# Reading the interface between a helical minibinder and a RusA endonuclease

The starting design is an 86-residue minibinder that lays two helices against a RusA family crossover junction endodeoxyribonuclease. All structures and effects on binding here are computational calls from a model's assessment of the interface, not measurements.

Target sequence: MTTPQNKTIAFTVPGEPTAKGRARSTKSGRHYTPDKTARYENLVKIIASQAMSDAFPFTVSGVDEFSHKNDIERLFTGAVILTFRAFFSVPESWSAKKKKSCLLGEIYPTKKPDIDNIEKALLDGMNGVVWRDDVQVVDVIKSKRFGSPARVEVEVTAL

Starting binder: MSKGKPTKEDILEAVEEAIETIEKITKILYSALKEFEKIMKKAEKAGGSAKKAYEVAREGKSEVPKVIGELYNYLQALDKIEDKLQ

Co-folded model of the target and the binder:
Amino acid sequence: MTTPQNKTIAFTVPGEPTAKGRARSTKSGRHYTPDKTARYENLVKIIASQAMSDAFPFTVSGVDEFSHKNDIERLFTGAVILTFRAFFSVPESWSAKKKKSCLLGEIYPTKKPDIDNIEKALLDGMNGVVWRDDVQVVDVIKSKRFGSPARVEVEVTAL
Amino acid sequence: MSKGKPTKEDILEAVEEAIETIEKITKILYSALKEFEKIMKKAEKAGGSAKKAYEVAREGKSEVPKVIGELYNYLQALDKIEDKLQ
Repeated sequence: MTTPQNKTIAFTVPGEPTAKGRARSTKSGRHYTPDKTARYENLVKIIASQAMSDAFPFTVSGVDEFSHKNDIERLFTGAVILTFRAFFSVPESWSAKKKKSCLLGEIYPTKKPDIDNIEKALLDGMNGVVWRDDVQVVDVIKSKRFGSPARVEVEVTAL
Repeated sequence: MSKGKPTKEDILEAVEEAIETIEKITKILYSALKEFEKIMKKAEKAGGSAKKAYEVAREGKSEVPKVIGELYNYLQALDKIEDKLQ
């Protein structure tokens, strides 16, 4: 069973870029334990799963039509390159001039979450979906920018 | 002093309840995705007259993540409001 050489999948995760491991207590004393990291990772998972299904439809060669032993399912088995671009929303309180500069790429988001924490959330969300294990990721190309809407654009290229 | 007006604490409580409700809805939507996948697998095996069931489930599977994404945007917006009220 083989994957196409240099096959690339792409998808967009909506919402503000999110880091792993966020927890918060409320001021009201009501203990609500939002699983915000799991929310984001689950979102990444389902969007990535759809991208893989689109790239490797059921009629794709390499899956025995009489067998389900291939939990290989639709994932990359070799080395991959991960590329992502994280787009943060521009703060509403900033001047119109400053907002415009942000969207033109002249001002950069120098705020939390750190880019490597965004990466970790994406890797965790894609494990078992795009690849078996993120040890398969041999290069990461990444950036943080302002953009509208807030989102993370993701590409995975099989080598 | 306006005794009948909602306080910041009252609004914060309502925001927290909305977040909980939206999270419950999201979990139900994840379950629906699993059901669509189940339909697709069974319909593919059956072939023939089950083709329409496959196509409906495939469309559902592709559309539900979009709804979850929109709910996620509202969860993030509510999180920001929650932070401001604290």

In the middle of the interface, binder Y30, L33, P65 and I68 surround I46 on a target helix. At one end, binder M40, E44 and Y54 meet the target loop residue F58. At the other, binder Y72, N73 and Q76 lie along the target loop around G15, while nearby acidic side chains pair with target R24, K36 and R39. Each variant is compared with the parent sequence, meaning the best design up to that point.

## 1. Q to I at position 76

Binder Q76, on helix 2, rests against target G15 and E16 and hydrogen bonds to the E16 backbone. Computed scoring places the isoleucine variant far below the parent sequence.

The model finds no reliable placement for it. Isoleucine's side chain cannot hydrogen bond, so the edit probably removes an anchor to this loop.

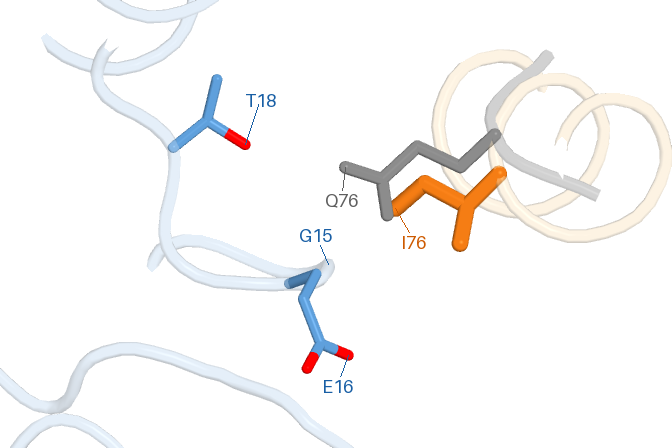
Q to I at position 76 beside target G15, E16 and T18, with the old side chain gray, the new one orange and target residues blue. Only one of the repeated predictions is pictured each time, with dashes for its possible hydrogen bonds; the text follows the consensus of the predictions, so the two can differ.

## 2. E to Q at position 9, G to L at position 69, L to F at position 75

Binder E9, on helix 1, grazes target K27. On helix 2, G69 lightly touches target P14 and L43, and L75 leans on target R39. Together, the edits tend to worsen predicted binding.

The binding geometry becomes uncertain. Leucine may crowd a space that glycine leaves open, but no edit can be blamed individually.

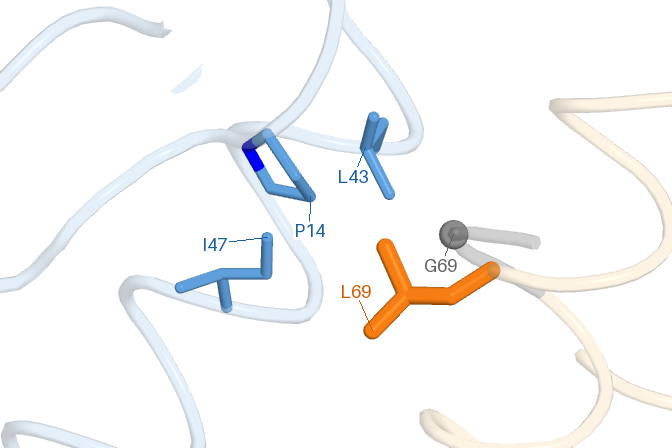
G to L at position 69, with target P14, L43 and I47.

## 3. P to V at position 65

The binder is altered within helix 2, where P65 contacts target I46. Its predicted grip is greatly tightened, and this variant becomes the parent sequence.

V65 reaches both I46 and I47 of the target. The binder shifts, bringing its K51 against target F58 and forming salt bridges from its E44 and K45 to target R74 and D71, respectively. Valine likely helps by covering more hydrophobic surface and restoring the helical backbone hydrogen bond that proline cannot donate.

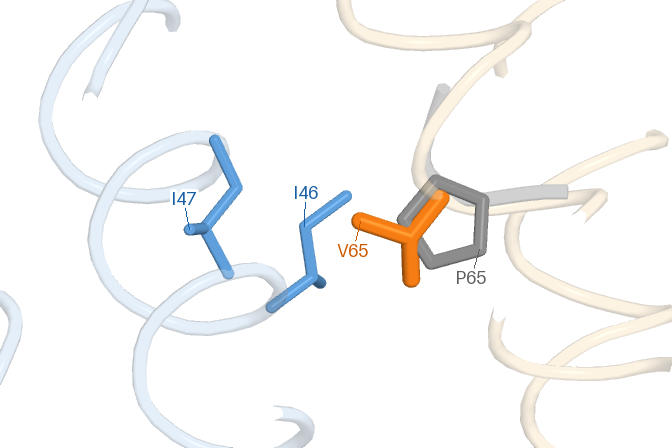
P to V at position 65, with target I46 and I47.

## 4. E to K at position 16, Y to K at position 30, R to H at position 58

On helix 1, binder E16 has no consistent partner and Y30 lies against target N42 and I46. On helix 2, R58 forms a salt bridge with target D54. The prediction puts this variant about level with the parent sequence, which stays.

Binder K16 brushes target Y32, K30 retains target I46, and H58 hydrogen bonds to target Q50 and D54. Elsewhere, binder V65 replaces S62 against target Q50, and binder K45 loses its salt bridge. Gains and losses may cancel.

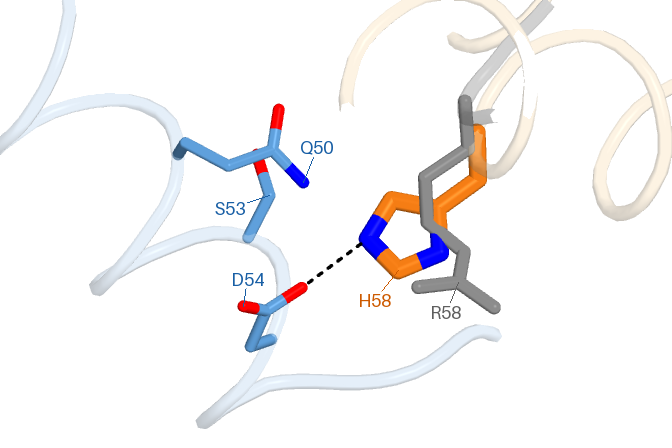
R to H at position 58, with target Q50, S53 and D54.

## 5. D to S at position 79

Consider serine in place of binder D79, a helix 2 residue paired with target R39. The edit tends to leave modelled binding alone and is not kept.

S79 loses the salt bridge and only skims target R22. Binder E23 also pairs with target R39, which may make a second acid dispensable.

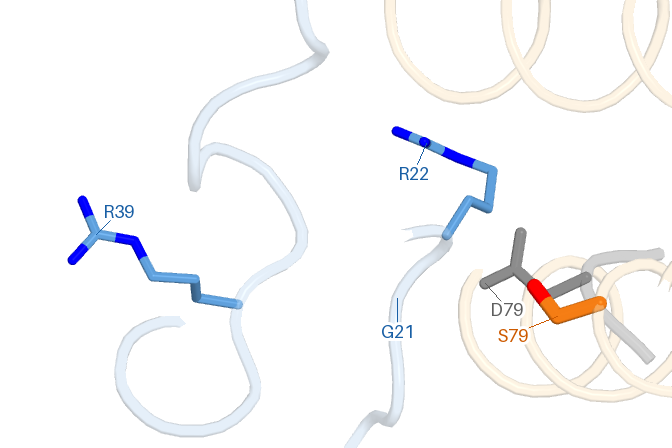
D to S at position 79, with target G21, R22 and R39.

## 6. Y to F at position 30

This edit removes the hydroxyl from binder Y30, which contacts target N42 and I46. The predicted grip loosens, so tyrosine stays.

F30 keeps only the I46 contact, and binder K45 and S62 lose their partners. A polar tip may suit the spot beside target N42, and lysine in variant 4 has one too. However, that variant loses the same contacts without a net penalty, so its other edits may compensate.

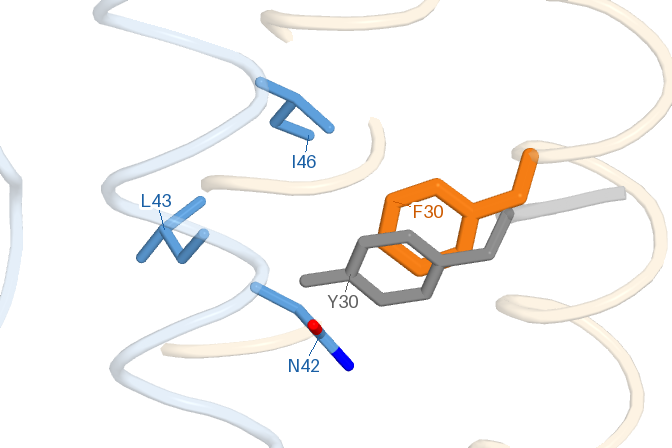
Y to F at position 30, with target N42, L43 and I46.

## 7. G to E at position 48

Binder G48 sits in the loop between the helices, just within reach of target F58. Computed scoring places glutamate above the parent sequence, and the edit is carried forward.

E48 makes only glancing contact with target F58 and V60, but binder E44 gains a backbone-to-backbone hydrogen bond with target S61. The benefit may be indirect, since replacing a flexible glycine could steady this end of the binder.

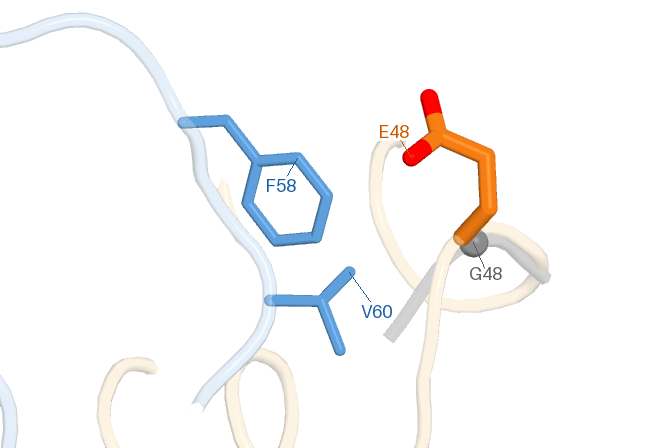
G to E at position 48, with target F58 and V60.

## 8. L to A at position 33

Consider trimming binder L33, which meets target I46 from helix 1. Predicted binding stays about the same, and the parent sequence stands.

A33 still reaches I46. Binder E37 gains a hydrogen bond to target S49, while binder E44 trades target I72 for T59. Leucine's extra bulk appears unnecessary.

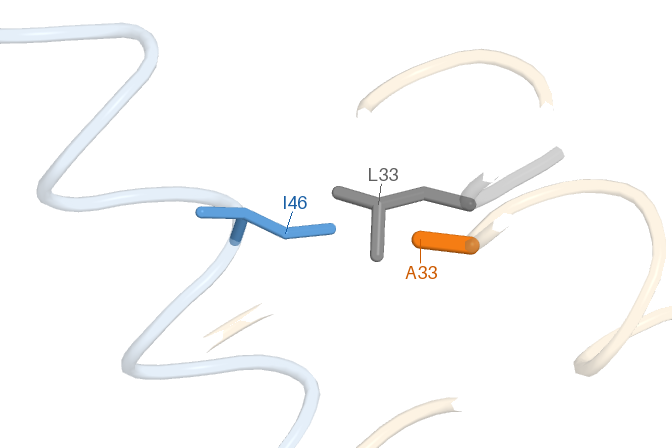
L to A at position 33, with target I46.

## 9. E to D at position 23

The binder is altered by shortening E23, the helix 1 acid paired with target R39. Its expected grip is essentially unchanged, and the edit is not adopted.

D23 forms the same salt bridge, probably because the long, flexible arginine can accommodate either acid.

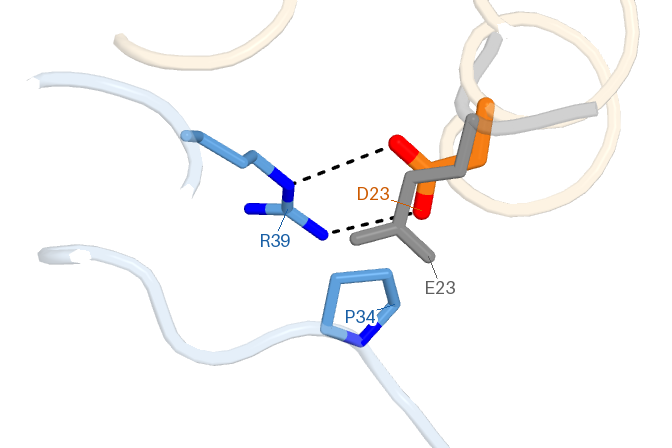
E to D at position 23, with target P34 and R39.

## 10. L to M at position 33, Y to M at position 54, Q to N at position 86

Binder L33 contacts target I46, while Y54, on helix 2, lies against target F58 and hydrogen bonds to target R74. The binder's terminal Q86 grazes target R24 and S25. The model ranks this variant far below the parent sequence.

M33 keeps its contact, N86 has no steady partner, and M54 meets target F58 and V60 without bonding to R74. The binder shifts, gaining some loop contacts but losing its backbone bond to target S61, its salt bridge to target D71 and its K51 contact with target F58. Losing tyrosine's ring and hydroxyl is a plausible cause, though that edit is not tested alone.

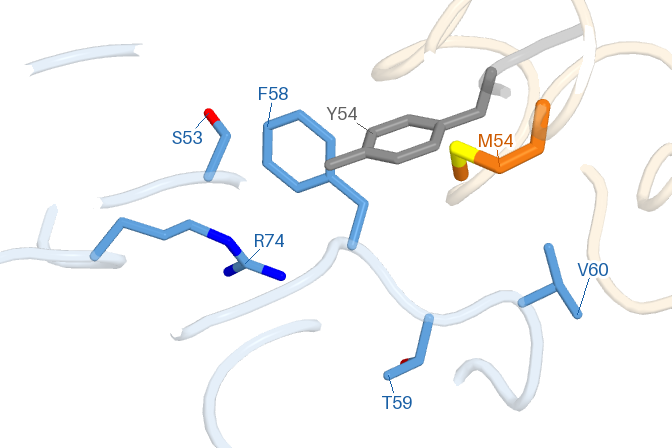
Y to M at position 54, with target S53, F58, T59, V60 and R74.

## 11. M to Q at position 40, A to L at position 43, K to N at position 45

On helix 1, binder M40 and A43 lightly touch target S53 and F58, respectively, and K45 pairs with target D71. This combination tends to worsen computed binding and is dropped.

Q40 hydrogen bonds to target S53, while L43 and N45 merely brush target F58 and S61. The D71 salt bridge goes, as do the backbone bond to S61 and binder K61's contacts with target S49. These losses together may outweigh the new bond.

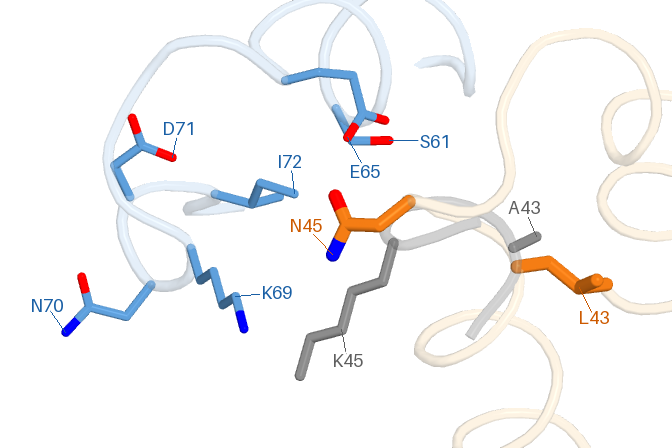
K to N at position 45 and A to L at position 43, with target residues including S61, D71 and I72.

## 12. E to H at position 37

The binder is altered at E37, a helix 1 residue in marginal contact with target S49. Its modelled grip stays much as it was, and the parent sequence is retained.

H37 has no consistent partner, and the contacts gained and lost lie elsewhere. This position seems to contribute little directly.

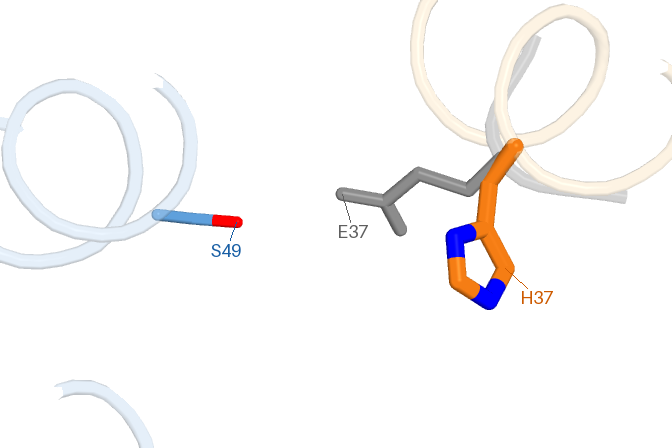
E to H at position 37, with target S49.

## 13. E to F at position 55

Binder E55, on helix 2, only skims target F58. Computed scoring places phenylalanine about level with the parent sequence, so it is not kept.

F55 sits more fully against F58. Binder R58 and Y72 gain hydrogen bonds to the target's S53 backbone and T18, respectively, but binder K45 loses its salt bridge. With binder K51 and Y54 already covering F58, another ring may add little.

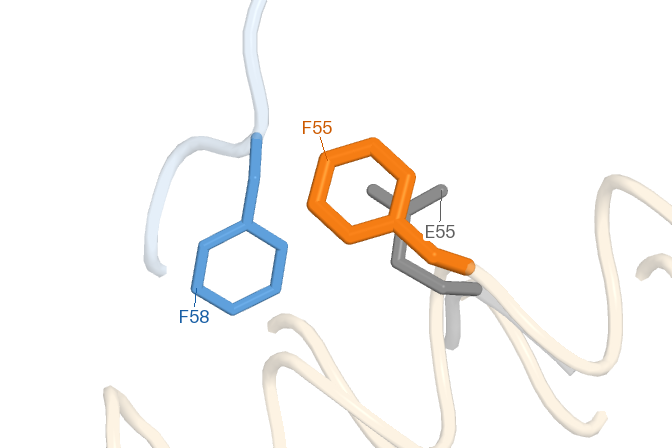
E to F at position 55, with target F58.

## 14. L to A at position 33, K to R at position 61, N to L at position 73

Binder L33 touches target I46. On helix 2, K61 lies along target S49 and Q50 and hydrogen bonds to S49 and S53, while N73 bonds to the target G15 backbone. Together, the edits tend to improve predicted binding, and all three enter the parent sequence.

R61 hydrogen bonds to target S49 and Q50, and L73 settles against target P14. A33 now only grazes target I46, and binder I68 loses contact with it. Since alanine alone is neutral in variant 8, the gain likely comes from arginine's broad hydrogen-bonding group, leucine's fit against the nonpolar proline ring, or both.

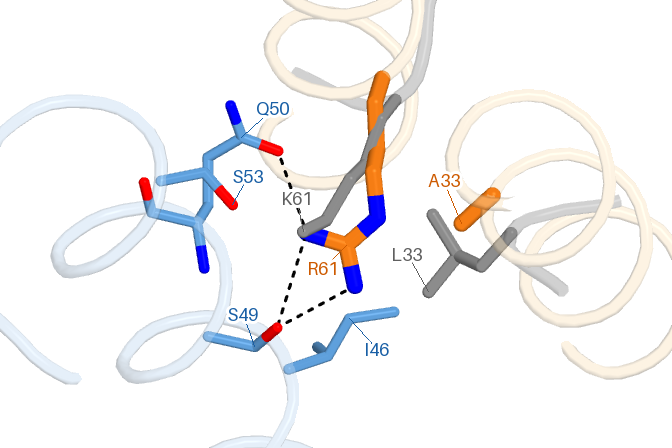
K to R at position 61 and L to A at position 33, with target I46, S49, Q50 and S53.

## 15. D to E at position 83

This edit lengthens binder D83, which pairs with target R22 near the end of helix 2. The predicted grip is about the same, and aspartate stays.

E83 pairs with target K36 instead, apparently an even exchange within a basic patch.

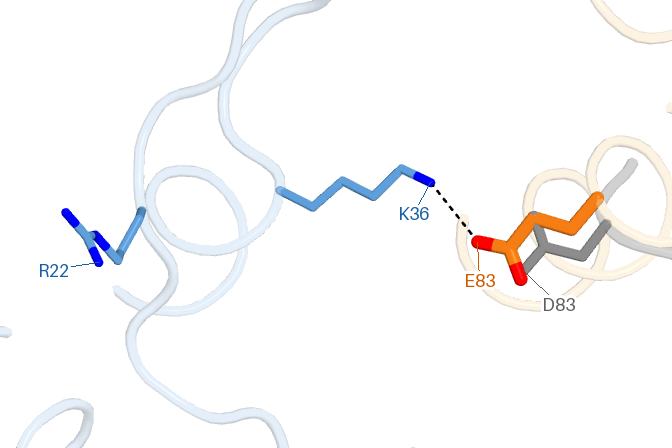
D to E at position 83, with target R22 and K36.

## The resulting design and what the target favors

The best design is variant 14: MSKGKPTKEDILEAVEEAIETIEKITKILYSAAKEFEKIMKKAEKAGESAKKAYEVAREGRSEVVKVIGELYLYLQALDKIEDKLQ

It carries A33, E48, R61, V65 and L73, has a confidently modelled interface, and is predicted to bind far better than the start.

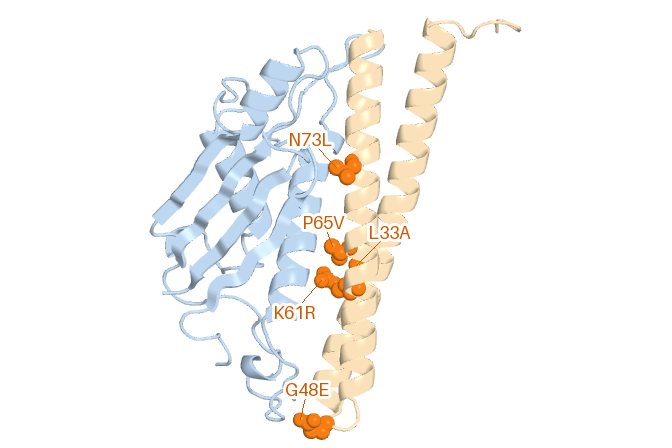
The final complex, with the target pale blue, the binder pale orange and side chains that differ from the start as orange spheres.

The predictions favor a hydrophobic center flanked by hydrogen bonds. Valine at binder position 65 suits target I46 and I47, tyrosine at 30 spans target N42 and I46, and glutamine at 76 bonds to the target loop at E16 and T18. Glutamate is preferred to glycine at binder loop position 48.

Combined edits give less direct support to binder Y54 beside target F58 and R74, binder R61 beside target S49 and Q50, and binder L73 against target P14. Acids at binder positions 23, 79 and 83 complement the target's basic residues, but each tolerates the edit tried, as do positions 37 and 55. Alanine suffices at 33.

In the binder, the predictions argue against proline at 65, isoleucine at 76 and phenylalanine at 30. More tentatively, they discourage adding bulk at 69, removing the tyrosine at 54, or disturbing the end of helix 1 where it meets target S61.